Q: The target is a bacterial peptidase S26 domain-containing protein.

Target sequence: MFKVFEVSGYSLYPLLKEAERIFCIKVFSFSSLKPLDIVVFYKEPQGLMIKQIKSIDQEQYFVVGTNADSIDSRDFGTISKNEIKYKLLFKF

Starting minibinder: SFERALKEQIGLDPSQLGDVLAAFEIEDVREAMLFLYDLYRFYRRRGDDAQARRAYALFEAYRMLYERLLAAAQ

Predicted complex (target, then binder):
């Protein structure tokens, strides 16, 4: 239902810095997601990824990192809501 | 206002409250609530008011959810 992750890597630096911890809630069909929300999703072959929602169009989510080297929707396109596993609520 | 806290703090649609309450187990909500209260105490002791207020707001949202789940179980 909730999960704590430790940030590794730099795709969302400086929004999320290495070694920061994030308190996340599971995403359900009834969850409310909006631009600027930070989400955790699964993508082959990378595995679990964390990115920020830049835009939403008809339940398709365009997700980006803040680092220039981020592999995100600019590379693989939008993701659907059912691919999104967690939403960040609090970093600590 | 539970509905506002549910939407603004937890990001769940209050119009689907039945689905919300069915999706959460009381023990999981209690664990999250207690974890957030501990974070609140930690940041308050450090004098980090911004983080303490954020943790407390989220704790309150989970406490309201916990109370609703208890009421529904009775």
């Amino acid at each position: 239902m909730f999960k704590v992750f430790e940030v590794s890597g730099y795709s969302l630096y400086p929004l999320l810095k290495e070694a920061e911890r994030i308190f996340c809630i599971k995403v359900f069909s009834f969850s409310s997601l909006k631009p600027l929300d930070i989400v955790v999703f699964y993508k082959e072959p990378q595995g679990l990824m964390i990115k920020q929602i830049k835009s939403i169009d008809q339940e398709q989510y365009f997700v980006v990192g803040t680092n220039a080297d981020s592999i995100d929707s600019r590379d693989f396109g939008t993701i659907s809501k059912n691919e999104i596993k967690y939403k960040l609520l609090f970093k600590f | 206002s539970f509905e506002r806290a549910l939407k603004e703090q937890i990001g769940l649609d209050p119009s689907q409250l039945g689905d919300v309450l069915a999706a959460f187990e009381i023990e999981d909500v209690r664990e999250a609530m207690l974890f957030l209260y501990d974070l609140y105490r930690f940041y308050r002791r450090r004098g980090d008011d911004a983080q303490a207020r954020r943790a407390y707001a989220l704790f309150e949202a989970y406490r309201m959810l916990y109370e609703r789940l208890l009421a529904a179980a009775q």

A: All structures and binding effects discussed here are computed predictions, not measurements.

Q: In the first trial, how is binding affected by mutating the binder's Lys7 to His and Phe42 to Glu? Neither original residue keeps steady contact with the target.

A: It isn't, really, in the prediction, so the starting design remains the current lead. His7 only grazes target Ser32, and Glu42 makes no lasting contact, which may explain the lack of effect.

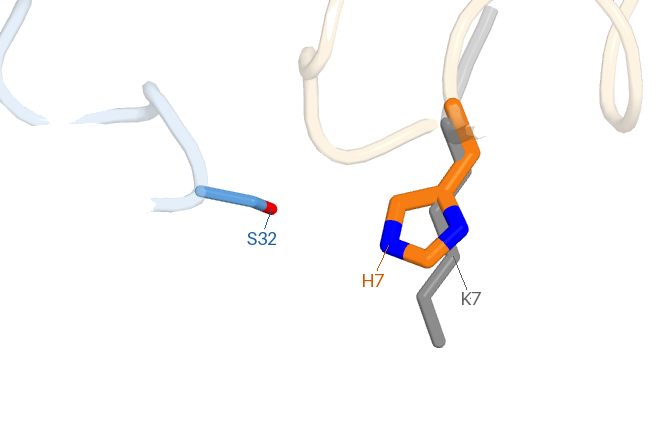
Binder Lys7 to His near target Ser32, with the old side chain gray, the new one orange and the target blue. In every panel, a dashed line is a polar contact in that particular model; the text goes by what most predictions agree on, which may be fewer bonds.

Q: So if I pair Lys7 to His with Tyr62 to Leu, does binding go down? Binder Tyr62 rests against target Met1 and Phe23.

A: No, predicted binding goes up greatly, and this becomes the current lead. His7 hydrogen-bonds to target Ser32, while Leu62 and binder Phe24 both gain contact with target Phe2. The smaller leucine may let these hydrophobic surfaces fit more closely, though its effect isn't separated from the histidine's.

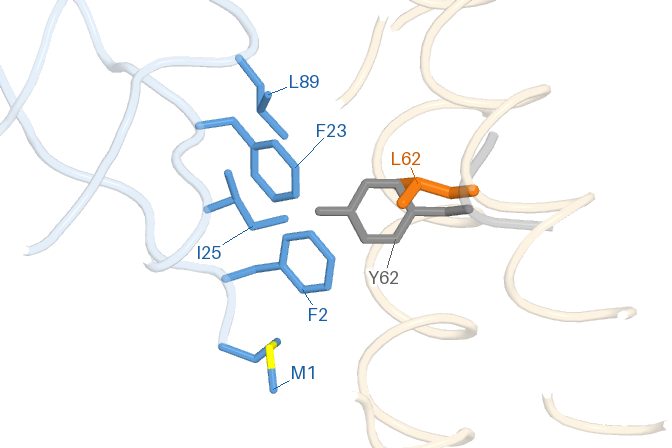
Binder Tyr62 to Leu, with target Met1, Phe2, Phe23, Ile25 and Leu89.

Q: Is Phe24 to Arg with Leu62 to Phe harmful or helpful? Binder Phe24 touches target Met1, Phe2, Ile25 and Phe28, and Leu62 touches that same Phe2.

A: Very harmful, apparently: the prediction finds no reliable binding position. Putting a charge into that greasy patch is a plausible cause, but the extra bulk at position 62 could contribute.

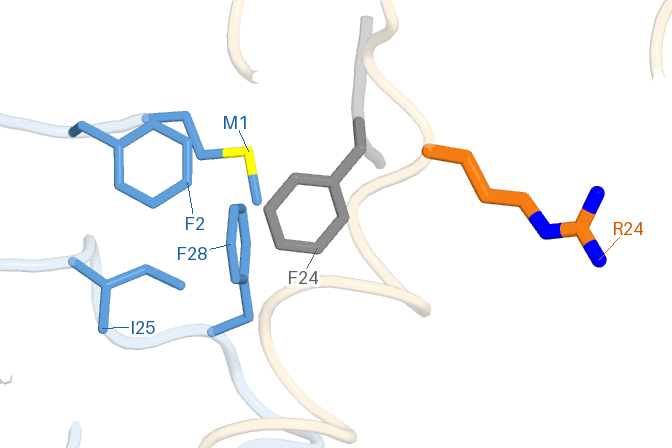
Binder Phe24 to Arg, with target Met1, Phe2, Ile25 and Phe28.

Q: How is binding affected by Leu36 to Ile? This leucine, in the binder's third helix, lies against target Phe23.

A: Positively, by prediction, and Ile36 joins the current lead. It still meets target Phe23, and binder Ala32 now reaches that ring too. Branching closer to the backbone probably adjusts the fit while keeping the site hydrophobic.

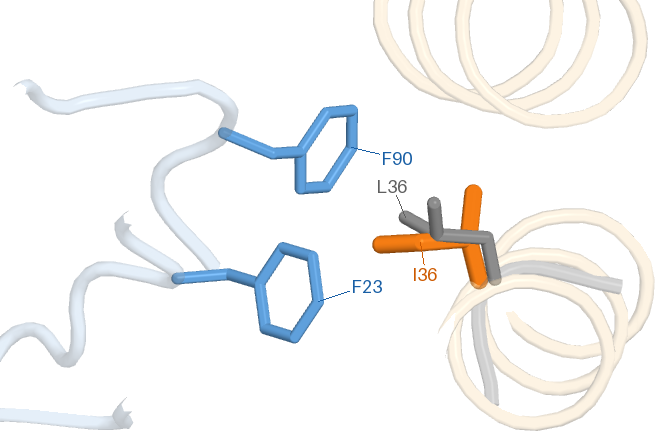
Binder Leu36 to Ile, with target Phe23 and Phe90.

Q: If I change Gln16 to Asn, does binding go down? It sits in a binder loop, touching target Phe30.

A: No, it is expected to hold steady, and the current lead keeps Gln16. The shorter amide still reaches target Phe30, so one extra carbon seems unimportant here.

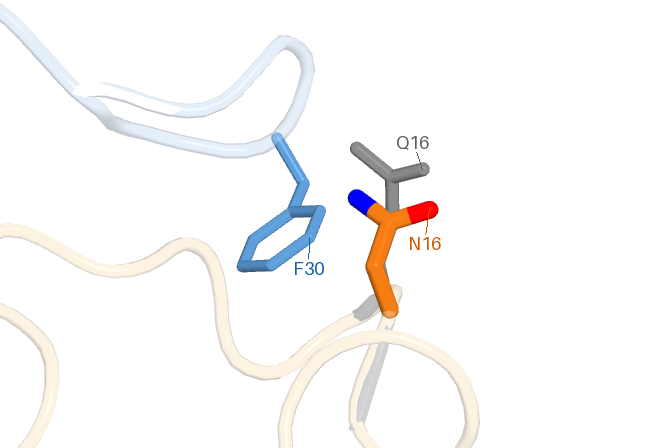
Binder Gln16 to Asn, with target Phe30.

Q: Is Leu12 to Arg with Phe24 to Val harmful or helpful? Both are in binder loops, Leu12 against target Phe30 and Phe24 against target Met1, Phe2, Ile25 and Phe28.

A: Severely harmful in the prediction, with no trustworthy docking arrangement. Arginine brings charge to a nonpolar contact, and valine is probably too short to span what the ring covers. Either could be responsible.

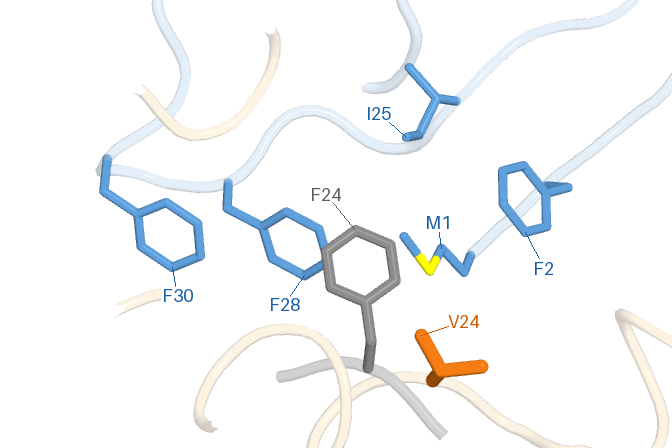
Binder Phe24 to Val, with target Met1, Phe2, Ile25, Phe28 and Phe30.

Q: How is binding affected by Leu12 to Ile plus Ala32 to Val? Binder Leu12 touches target Phe30, and Ala32, in the third helix, touches target Phe2 and Phe23.

A: Negatively, by a large predicted margin. Both new residues keep those partners, but binder Phe35 loses target Val4. Valine might wedge the helix away from the target, although this trial can't divide the blame between the mutations.

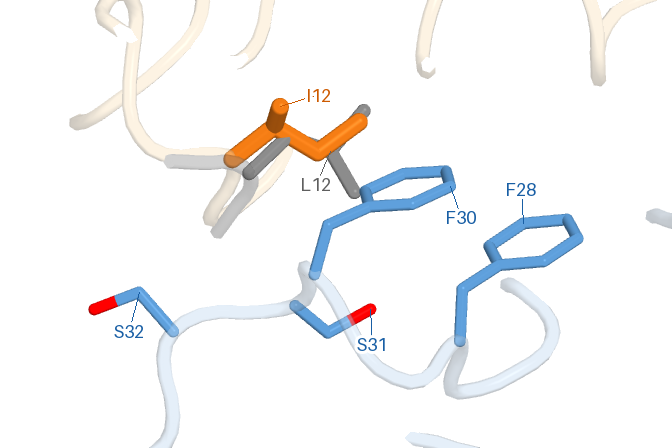
Binder Leu12 to Ile, with target Phe28, Phe30, Ser31 and Ser32.

Q: So if I introduce Val20 to Glu and Ala32 to Leu, does binding go down? Val20, in the binder's second helix, meets target Phe30, while Ala32 faces target Phe2 and Phe23.

A: Yes, computed binding drops sharply, and the binder can't be placed with confidence. A carboxylate suits an aromatic face poorly, and leucine may overfill the alanine's space.

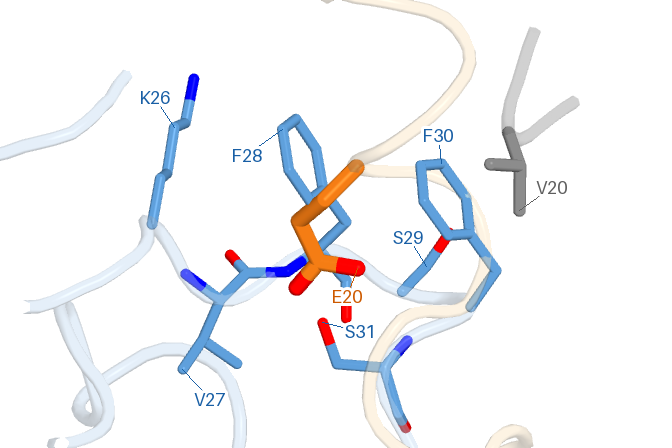
Binder Val20 to Glu, overlaid on the earlier design's pose, with target residues Lys26 through Ser31.

Q: Is Ala32 to Ile alone harmful or helpful, given the alanine's contacts with those two target rings?

A: Harmful, the prediction suggests. Ile32 still touches target Phe2 and Phe23, but binder Phe24 loses target Phe28 and binder Phe35 loses target Val4. Extra bulk here seems to prop the surfaces apart, which also fits the trials containing Val32 and Leu32. The alanine stays.

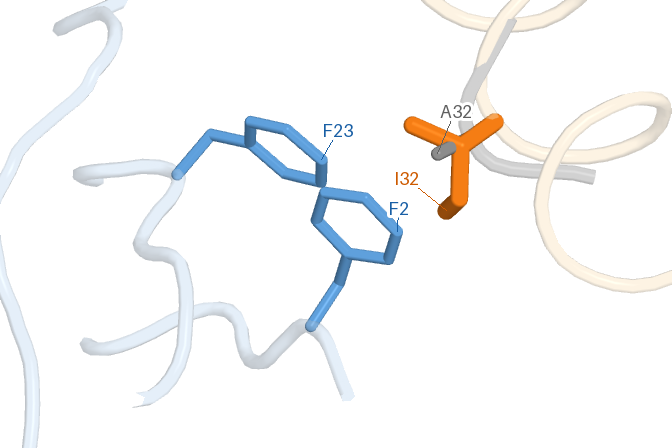
Binder Ala32 to Ile, with target Phe2 and Phe23.

Q: How is binding affected by Leu39 to Trp and Gln51 to Phe? Binder Leu39 contacts target Phe90 and Phe92. Gln51, in the fourth helix, touches target Phe90 and hydrogen-bonds to the backbone of target Lys91.

A: Negatively, as modelled. Trp39 retains only target Phe92, and Phe51 leans on target Lys91 without the hydrogen bond, which its side chain cannot make. Losing that bond and both Phe90 contacts probably outweighs what the rings add.

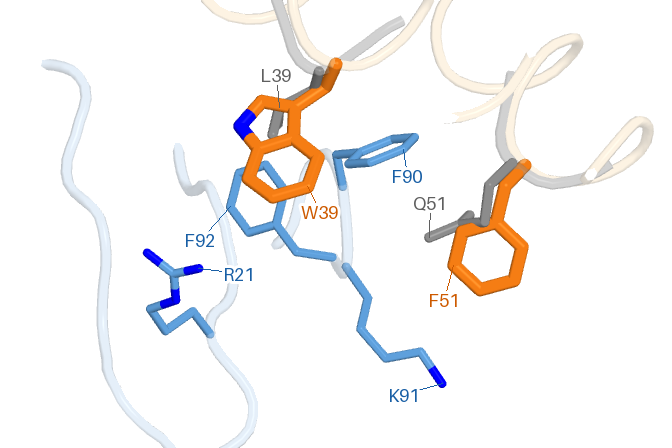
Binder Gln51 to Phe and Leu39 to Trp, with target Arg21, Phe90, Lys91 and Phe92.

Q: If I mutate Ile10 to Phe, does binding go down? Ile10, in the binder's first helix, just brushes target Ile25, Lys87 and Leu89.

A: Yes, it is predicted to drop. The ring sits more firmly on target Ile25 and Leu89, but two hydrogen bonds disappear: binder His7 to target Ser32, and the backbone bond from binder Asp13 to target Phe30. Accommodating the ring may displace the neighboring binder backbone.

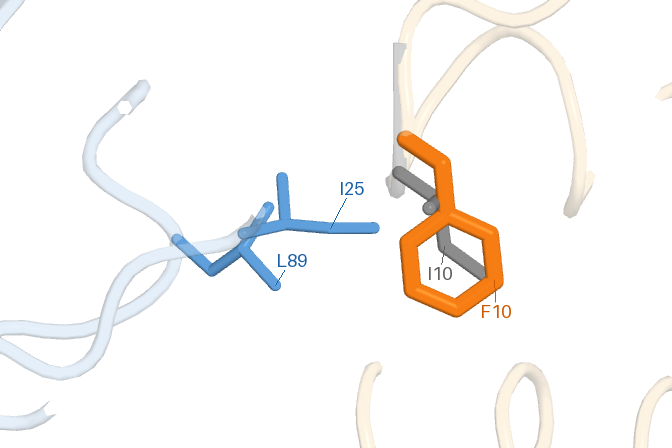
Binder Ile10 to Phe, with target Ile25 and Leu89.

Q: Is Gly11 to Trp harmful or helpful? This binder loop residue shares a backbone-to-backbone hydrogen bond with target Ser32.

A: Very harmful, apparently, as no convincing complex is predicted. The loop probably depends on glycine's small size, or its unusual backbone freedom, to lie against the target.

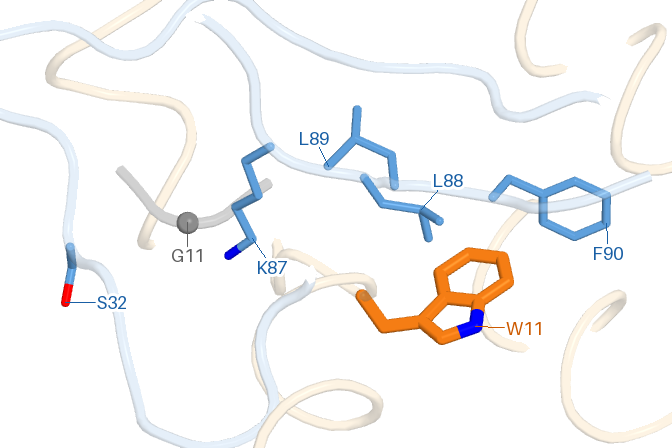
Binder Gly11 to Trp, overlaid on the earlier design's pose, with target Ser32 and Lys87 through Phe90.

Q: How is binding affected by Ile10 to Leu with Leu65 to Phe? Binder Ile10 skims target Ile25, Lys87 and Leu89, and Leu65, in the fourth helix, has no stable target contact.

A: Positively, in the prediction, and both mutations enter the current lead. Leu10 lightly touches target Ile25 and Leu89, Phe65 makes no steady contact, and binder Leu12 gains target Ile25. The loop may settle better, but the contacts don't reveal which mutation helps.

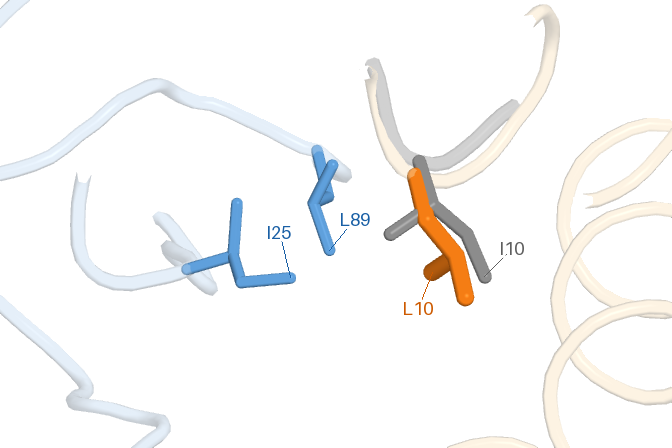
Binder Ile10 to Leu, with target Ile25 and Leu89.

Q: So if I introduce Leu10 to Ala and Gly11 to Pro, does binding go down? Binder Leu10 grazes target Ile25 and Leu89, and Gly11 has its backbone bond to target Ser32.

A: Yes, modelled binding falls steeply, leaving no dependable placement. Proline restricts the backbone and lacks an amide hydrogen, so it plausibly disrupts the loop's pairing with the target. Trimming Leu10 may add to the loss.

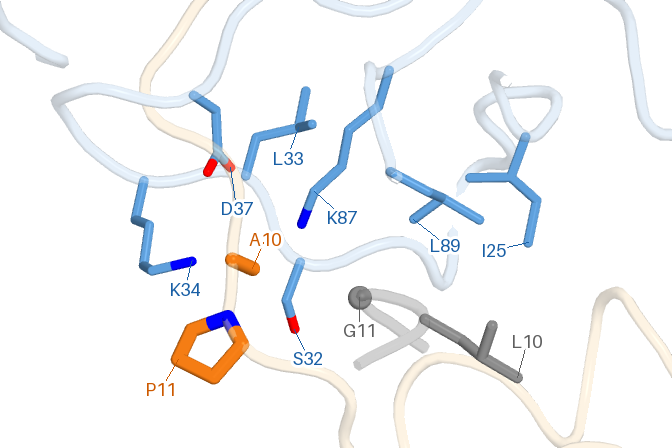
Binder Gly11 to Pro and Leu10 to Ala, overlaid on the earlier design's pose, with target residues including Ile25, Ser32, Lys87 and Leu89.

Q: Is Leu58 to Ile harmful or helpful? From the binder's fourth helix, it presses on target Leu89 and Phe90.

A: Neither, by prediction, so the current lead keeps Leu58. Ile58 holds both contacts, while binder Ile36 trades target Phe23 for Phe90. Either isomer seems to cover this spot adequately.

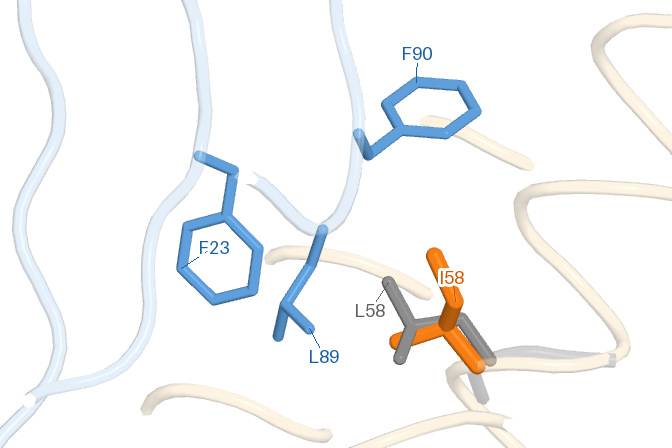
Binder Leu58 to Ile, with target Phe23, Leu89 and Phe90.

Q: How is binding affected by Asp19 to Asn? It lies in the binder's second helix, against target Phe30.

A: Hardly at all, as computed, and Asp19 stays. Asn19 touches the same ring, suggesting that this contact doesn't depend on the charge.

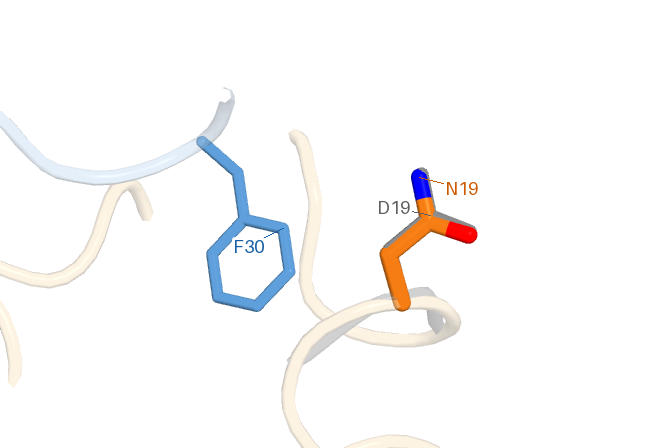
Binder Asp19 to Asn, with target Phe30.

Q: Which design comes out best overall?

A: The one carrying Lys7 to His, Ile10 to Leu, Leu36 to Ile, Tyr62 to Leu and Leu65 to Phe. It is predicted to bind far better than the start, with a confidently modelled interface.

Final sequence: SFERALHEQLGLDPSQLGDVLAAFEIEDVREAMLFIYDLYRFYRRRGDDAQARRAYALFEALRMFYERLLAAAQ

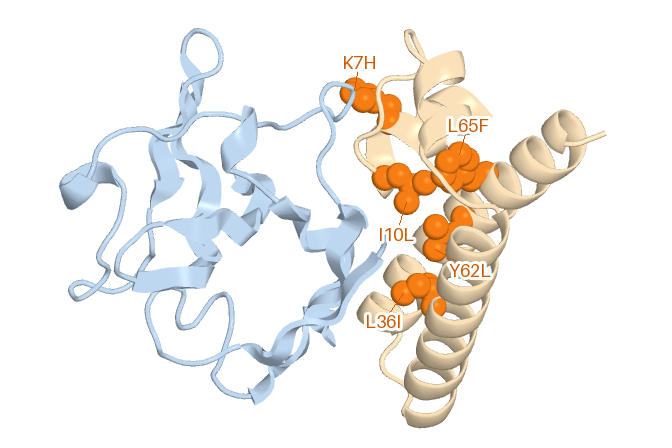
The final complex, with the target pale blue, the binder pale orange and the side chains that differ from the start as orange spheres.

Q: What does this target want from a binder?

A: The predictions favor closely fitted hydrophobic side chains over the target's strands. Binder Phe24 spans target Phe2 and Ile25 and the loop residues Phe28 and Phe30. A small Ala32, with Phe35, Ile36 and Leu62, covers the area around target Phe2 and Phe23. Binder Leu39, Tyr43 and Leu or Ile at 58 cover target Leu89, Phe90 and Phe92, while binder Gln51 bonds to the backbone of target Lys91.

At the target's Phe30 to Ser32 loop, they favor backbone hydrogen bonds from binder Gly11 and Asp13, accompanied by His7 and nonpolar Leu10, Leu12 and Val20. Binder positions 16 and 19 tolerate asparagine.

They argue against replacing Gly11, enlarging Ala32 or putting phenylalanine at 10. Paired mutations also warn, less conclusively, against charge at 12, 20 or 24, a small residue at 24, and large rings at 39 and 51. Added bulk seems a poor trade wherever it costs hydrogen bonds or neighboring contacts.